Interviewer: The target is a DUF1801 domain-containing protein from a Chloroflexota bacterium: MSDPVGEAVGDLAVELAEAIEGVASSLDPRPSRGSSDGATVWSIGGSPIASLFAASASFRVGPEIGAAARNTPDAAASPLGRDWVAFSPPRLDGHALDRLVAWFGAAYRRAR

The starting nanobody is: EVQLVESGGGLVQAGGSLRLSCVASGIDVGSHYLAWYRQPPGNERDWVATIFRESIKYADSVKGRFTVSRDNAKNTLYLQMNSLEPEDTATYYCWDPFYGIWGQGTLVTVSS

The two are predicted to dock like this:
């Protein structure tokens, strides 16, 4: 028995979504989750702070953190703007999780 | 204010065991993302283990020898280290990437 190749890519996207939502669900105020143009979006007071499209997660960390973060492995400029960092790890290992949680935390604190 | 305080480090012979503690305040260890890192002398900090809710992940170098656990009543994270090797010599840190908070560290020295 074998799953389609697309299942493997979908698995990483699901893992990323679960990690972001797992962190979000422990916060007060809890970021709301919605959809926009094929992306899952987390927001505080209607302002987006994180966005997941396929296996690429973006976090609205601000221009200073955003500029520094782009020198990090698997991180890049986000199509969402200079306030955002895009993160596309090939696997969600402990290092990737640490970065994801750190950037979501920065985005959350900035928005509060 | 979020604070993390490590303890339990010391000198131990190769093959021995040691348990580290990380007492947290300002967060709930039962629902919060926390990690153990270590910094060998003259080297960068290396990821050791991560705990988030029921999910625990370990670096390959420590799998089978190190175990993470917590005591929610004491708001404390533990790292049980067995079968210690001289290469495990490092300052061990408790890390909260969401808030960007490190503990002060606790030194573990493994003699041959």
């Amino acid at each position: 028995m074998s799953d389609p190749v697309g299942e493997a890519v979908g698995d990483l996207a699901v893992e990323l979504a679960e990690a972001i939502e797992g962190v979000a669900s422990s916060l007060d105020p809890r970021p709301s989750r919605g959809s926009s143009d094929g992306a899952t979006v987390w927001s505080i007071g209607g302002s987006p702070i994180a966005s997941l499209f396929a296996a690429s997660a973006s976090f609205r960390v601000g221009p200073e953190i955003g500029a520094a973060a782009r020198n990090t492995p698997d991180a890049a400029a986000s199509p969402l703007g200079r306030d955002w960092v895009a993160f596309s790890p090939p696997r969600l290992d402990g290092h990737a999780l640490d970065r994801l949680v750190a950037w979501f935390g920065a985005a959350y604190r900035r928005a509060r | 204010e979020v604070q993390l305080v490590e303890s339990g480090g010391g000198l131990v012979q190769a093959g021995g065991s040691l348990r580290l503690s990380c007492v947290a305040s300002g967060i709930d260890v039962g629902s919060h993302y926390l990690a153990w890192y270590r910094q060998p002398p003259g080297n960068e900090r290396d990821w050791v283990a991560t705990i988030f809710r029921e999910s625990i992940k370990y670096a390959d170098s420590v799998k089978g020898r190190f175990t993470v656990s917590r005591d929610n009543a004491k708001n404390t994270l533990y790292l049980q280290m067995n079968s210690l090797e001289p290469e495990d010599t490092a300052t061990y840190y408790c890390w909260d990437p969401f808030y960007g908070i490190w503990g002060q560290g606790t030194l573990v020295t493994v003699s041959s």

Designer: Every structure and outcome here is a computed prediction, not a measurement.

Interviewer: Numbering sequentially along each chain, the first round makes the binder swaps S31L and P97K. What happens?

Designer: The pair underperforms in silico. Binder S31 in CDR1 only grazes target S26, while P97 in CDR3 rests against target D98, V101 and A102. The variant has no reliable placement. Lysine may be too long and polar there, but the two swaps aren't separated.

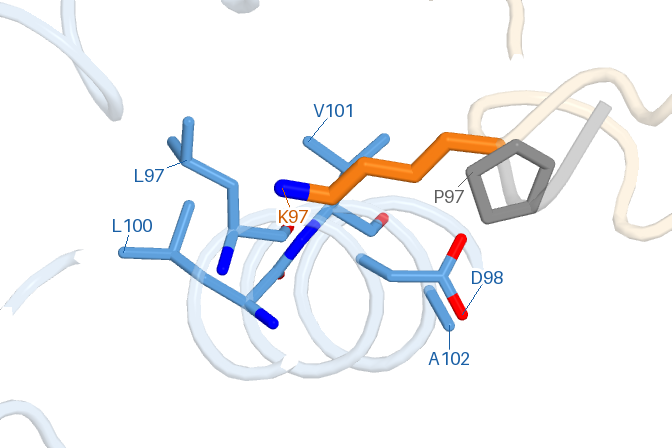
P97K is overlaid on the earlier pose near target D98, V101 and A102, with the old side chain gray, the new one orange and target residues blue. These views use one predicted model apiece and draw its polar contacts as dashes; some don't hold up in repeat predictions, and the text doesn't count them.

Interviewer: What about H32Y with G100D?

Designer: That comes out ahead in the prediction and becomes the incumbent. Binder position 32 has no stable contact before or after, while the new D100 brushes target R109, a plausible charge match. Elsewhere, binder Y37 gains contact with target H95, and binder K57 with target G94. Target D98 trades a hydrogen bond with binder W95 for one with T50. Neither swap can take sole credit.

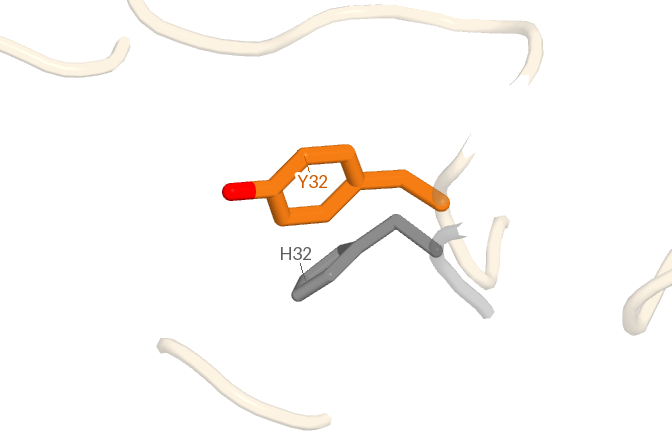
H32Y is shown with no target residue close enough to draw.

Interviewer: And T50V, in CDR2?

Designer: A large predicted loss. Binder T50 touches target G94 and D98 and hydrogen-bonds to the latter; with valine, no dependable pose emerges. Valine is similar in size but lacks the hydroxyl, suggesting that the aspartate needs a polar partner here.

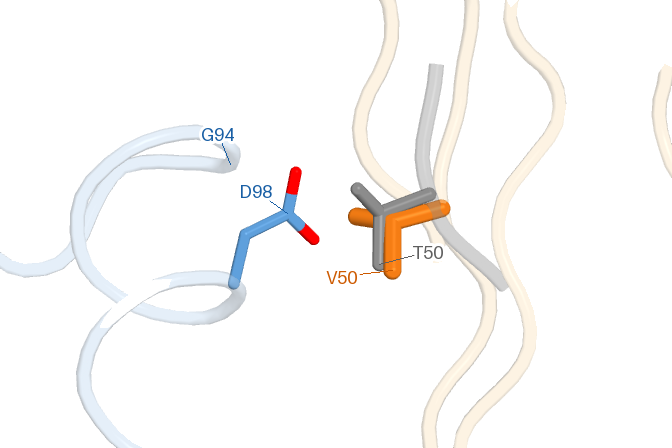
T50V is shown beside target G94 and D98.

Interviewer: How does Y33E, in CDR1, fare?

Designer: It is expected to be a much weaker binder. The tyrosine lies against target L97, D98 and V101, hydrogen-bonding to the backbone of the first two and to D98's side chain. Glutamate leaves the docking uncertain, perhaps because its negative charge repels D98.

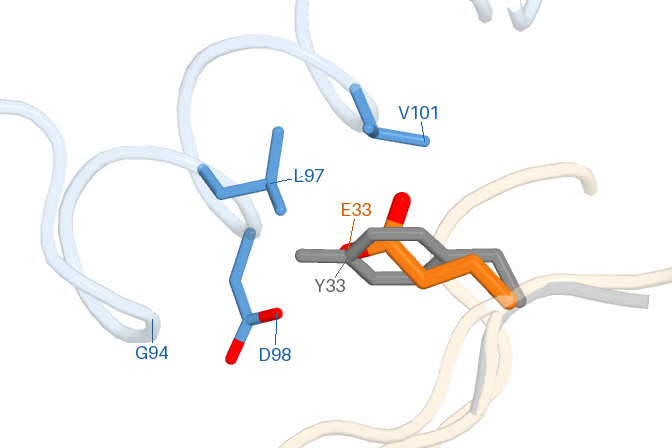
Y33E is overlaid on the earlier pose near target L97, D98 and V101.

Interviewer: What does Y99R do in CDR3?

Designer: It outperforms the incumbent in silico and is carried forward. Both side chains only skim target R109, so the contacts don't explain the gain.

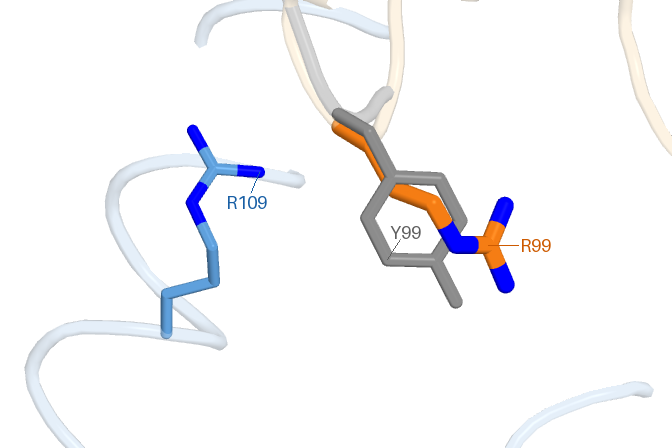
Y99R is shown beside target R109.

Interviewer: Next is P97A.

Designer: It comes out far behind in the prediction. The proline's contacts with target D98, V101 and A102 give way to an unresolved pose. Alanine offers less nonpolar surface and frees the backbone, which may loosen CDR3.

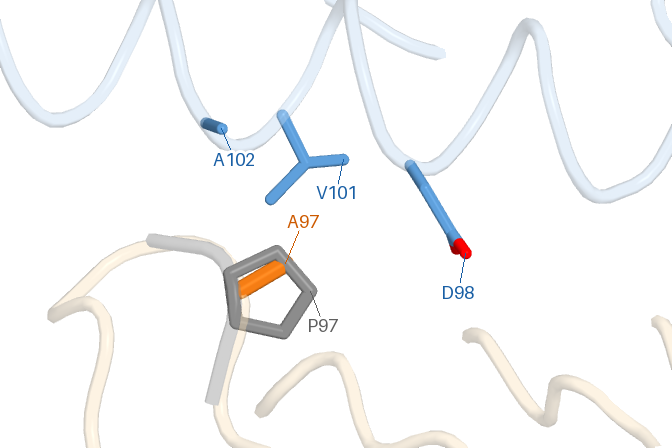
P97A is shown with target D98, V101 and A102.

Interviewer: What about F52L together with P97M?

Designer: They underperform badly in silico, with no convincing pose. Binder F52 in CDR2 loses the aromatic ring that meets target G22 and V23, and a flexible chain replaces the proline against target D98, V101 and A102. Either change could be responsible.

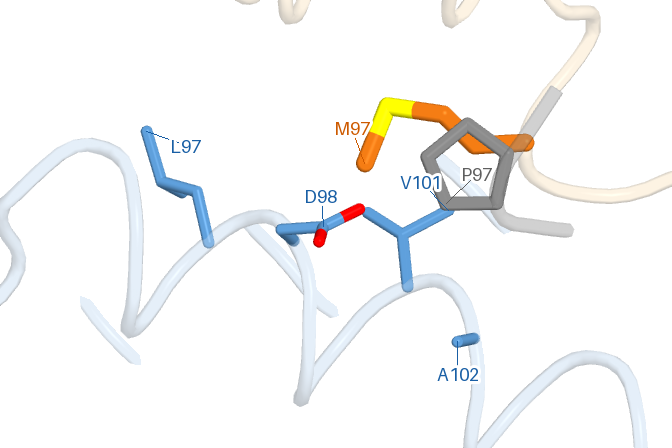
P97M is shown near target D98, V101 and A102.

Interviewer: And P97R alone?

Designer: The predicted loss is large. Arginine could in principle pair with target D98, but no settled complex appears. The spot that proline fills beside target V101 and A102 probably cannot house a long, charged chain.

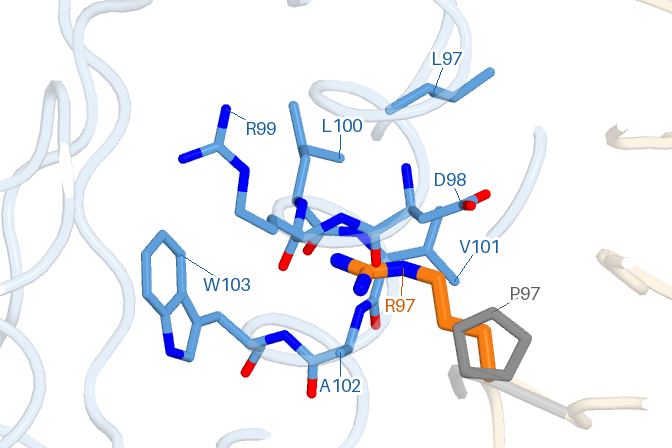
P97R is overlaid on the earlier pose among target residues L97 to W103.

Interviewer: This round combines T50S and F98H.

Designer: The variant falls far behind in the prediction and can't be placed reliably. In the incumbent, binder T50 hydrogen-bonds to target D98. Binder F98 in CDR3 nestles among target V23, L27, V101, F104, G105 and Y108, with a backbone hydrogen bond to target R109. Serine keeps a hydroxyl, so I suspect the polar histidine in that greasy pocket, though neither swap is isolated.

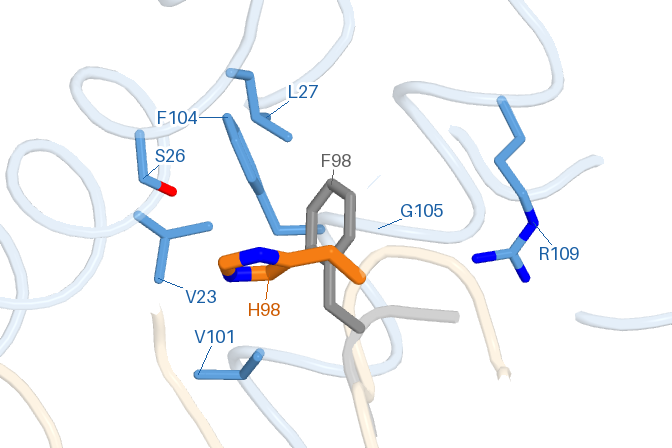
F98H is shown among target V23, L27, V101, F104 and G105.

Interviewer: What happens with K57N, in CDR2?

Designer: Much weaker binding is expected. The lysine lies along target G94 and hydrogen-bonds to the backbone of target L92. Asparagine yields no trustworthy pose and may simply be too short to reach.

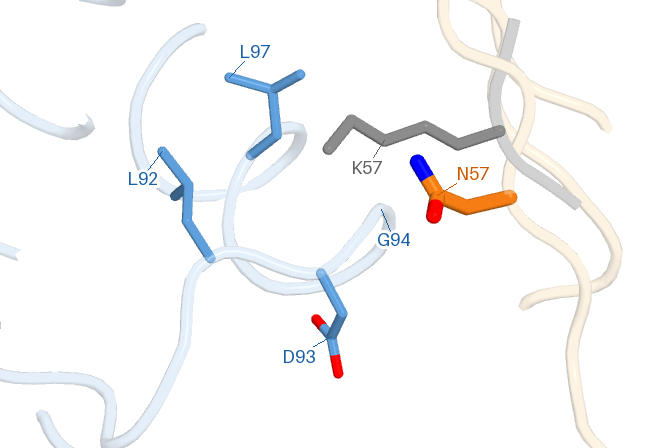
K57N is shown near target L92, D93 and G94.

Interviewer: And F98Y?

Designer: It underperforms by a wide margin in silico. Phenylalanine's fit among target V23, L27 and their neighbors gives way to an uncertain pose. Tyrosine adds only a hydroxyl, so the pocket seems to lack either room or a partner for it.

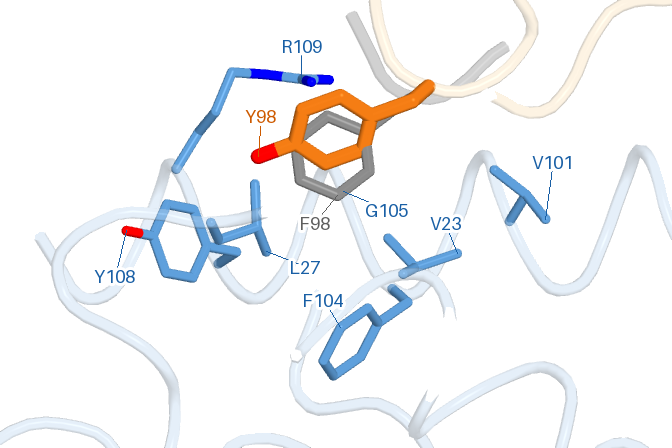
F98Y is shown among target V23, L27, F104 and Y108.

Interviewer: How about Y33F with P97L?

Designer: A large predicted loss, with no clear docking. Binder position 33 gives up its hydrogen-bonding hydroxyl near target L97 and D98, while leucine adds bulk where proline meets target D98, V101 and A102. I can't divide the effect between them.

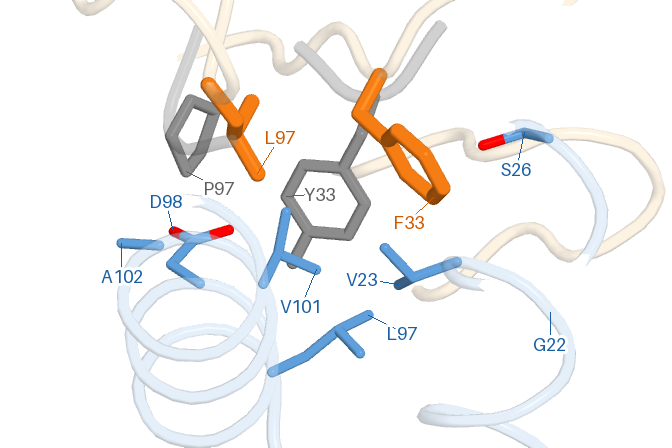
Y33F and P97L are shown with target L97, D98, V101 and A102.

Interviewer: And Y33S with W95A?

Designer: That pair comes out far behind in the prediction, and the binder sits differently. Its S33 touches target R99, where the tyrosine meets target L97, D98 and V101. Binder W95 in CDR3 leans on target D98 and A102, whereas alanine makes no lasting contact. Removing both rings may leave too little to hold the original arrangement.

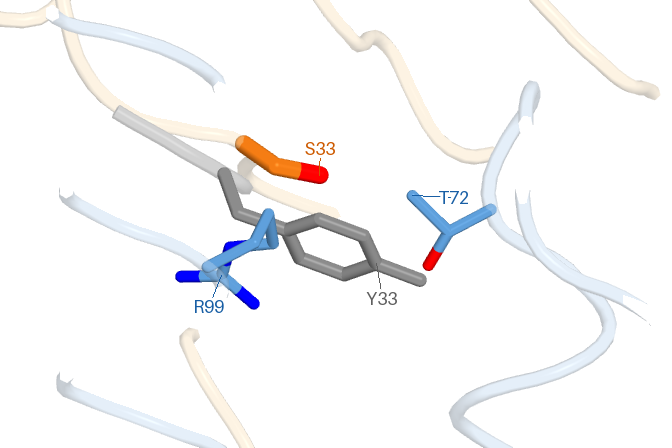
Y33S is shown near target T72 and R99, with the old binder overlaid on the new pose.

Interviewer: How does P97F turn out?

Designer: It underperforms heavily in silico. Proline's seat on target D98, V101 and A102 is lost, and no credible pose replaces it. A phenyl ring is probably too big for that space.

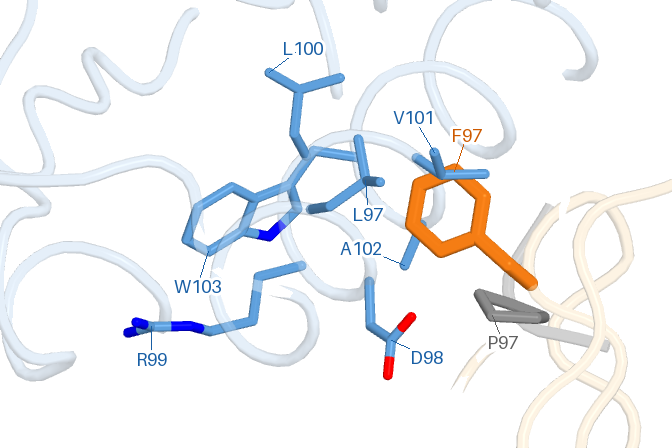
P97F is overlaid on the earlier pose among target residues L97 to W103.

Interviewer: What does F98I do?

Designer: It is expected to be a weaker binder. Isoleucine keeps target V23, V101 and the backbone hydrogen bond to R109, but loses L27, F104, G105 and Y108. Binder P97 also slips off target D98. Being hydrophobic apparently preserves the pose, but this smaller side chain fills only part of the pocket.

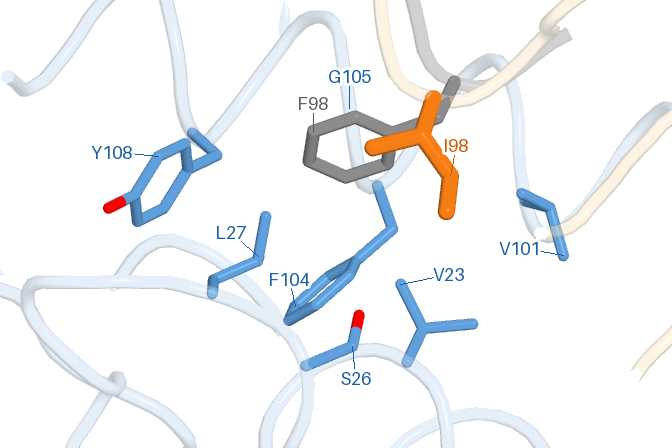
F98I is shown among target V23, L27, V101, F104, G105 and Y108.

Interviewer: And P97I?

Designer: The predicted loss is large, and the binder's placement becomes uncertain. Isoleucine is nonpolar like proline, but its extra bulk may crowd target D98, V101 and A102.

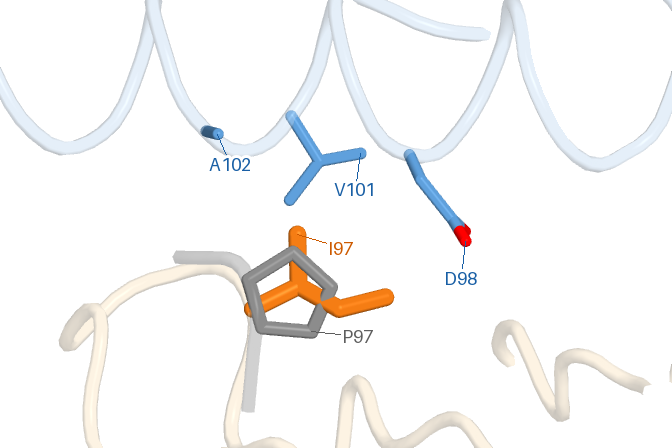
P97I is shown with target D98, V101 and A102.

Interviewer: What about P97V?

Designer: It comes out behind in the prediction. Valine still touches target D98, V101 and A102, perhaps because it is close to proline in size. The contacts don't account for the loss, though proline's rigid ring may help shape the loop.

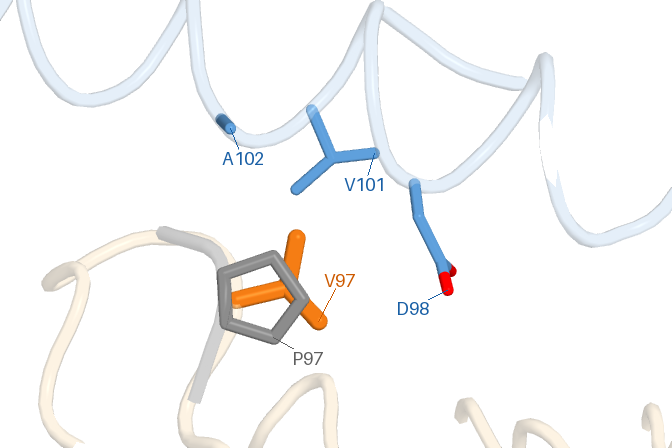
P97V is shown beside target D98, V101 and A102.

Interviewer: And Y33G?

Designer: It is expected to be a much stronger binder and becomes the incumbent. Glycine gives up the tyrosine's contacts with target L97, D98 and V101, hydrogen bonds included, and makes no lasting ones of its own. But binder Y37 gains a hydrogen bond to target H95, and binder F52 now reaches target A19 and V101. Clearing away the ring may let these residues settle in. That would fit glutamate losing through its charge, and the serine variant through the accompanying W95A.

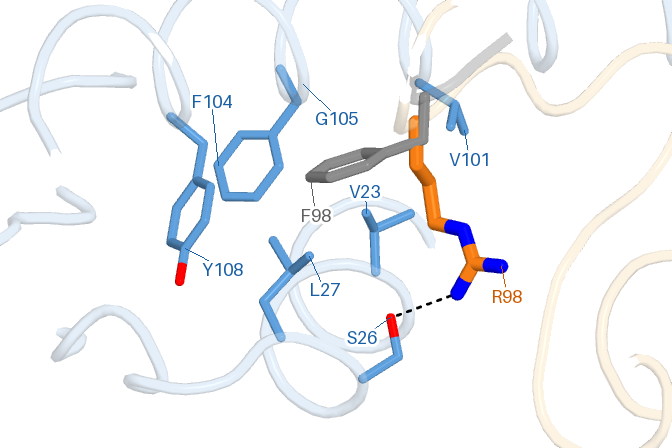
F98R is shown among target V23, L27, V101, F104, G105 and Y108.

Interviewer: The round just before Y33G tries F98R, on the incumbent that still has Y33. How does that fare?

Designer: It falls far behind in the prediction and isn't kept. Phenylalanine's fit among target V23, L27, V101, F104, G105 and Y108 gives way to no definite pose. Burying a charge in that nonpolar pocket is probably too costly.

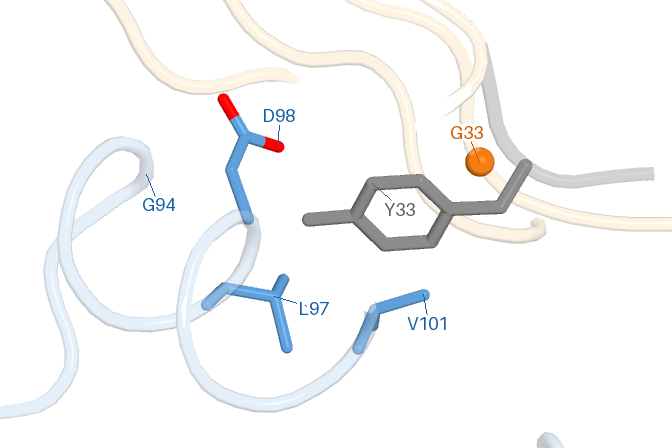
Y33G is shown near target G94, L97, D98 and V101.

Interviewer: Which design is best overall?

Designer: The one carrying H32Y, Y33G, Y99R and G100D. It comes out far ahead of the start in the prediction, with a confidently modelled interface: EVQLVESGGGLVQAGGSLRLSCVASGIDVGSYGLAWYRQPPGNERDWVATIFRESIKYADSVKGRFTVSRDNAKNTLYLQMNSLEPEDTATYYCWDPFRDIWGQGTLVTVSS

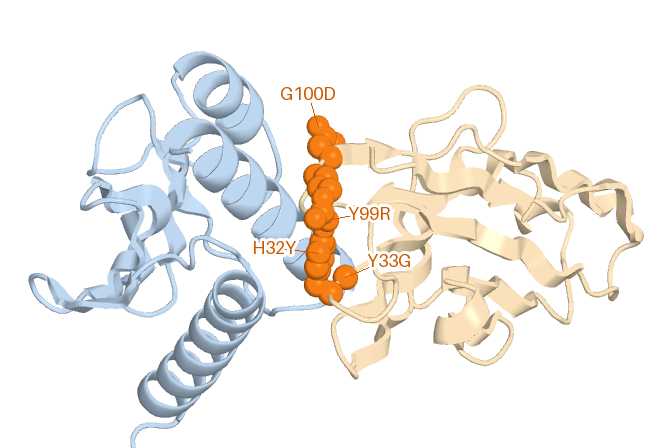
The whole final complex is shown with the target pale blue, the binder pale orange and the side chains that differ from the start as orange spheres.

Interviewer: So what does this target want from a binder?

Designer: The predictions favor phenylalanine at binder position 98, filling the nonpolar pocket around target V23, L27, V101, G105 and Y108. Next to it they favor a compact proline at 97, against target D98, V101 and A102.

Target D98 is served by hydroxyls from binder Y37 and T50, with binder W95 alongside. Binder W47 covers target G94 and H95, and the long K57 reaches target D93 and G94. Glycine at 33 appears to leave room for the aromatic binder F52 to meet target A19, V23, L97 and V101.

On the binder, the predictions disfavor polar, charged or smaller side chains at 98, every replacement tried at 97, an acid at 33, losing the hydroxyl at 50 and shortening 57 to asparagine.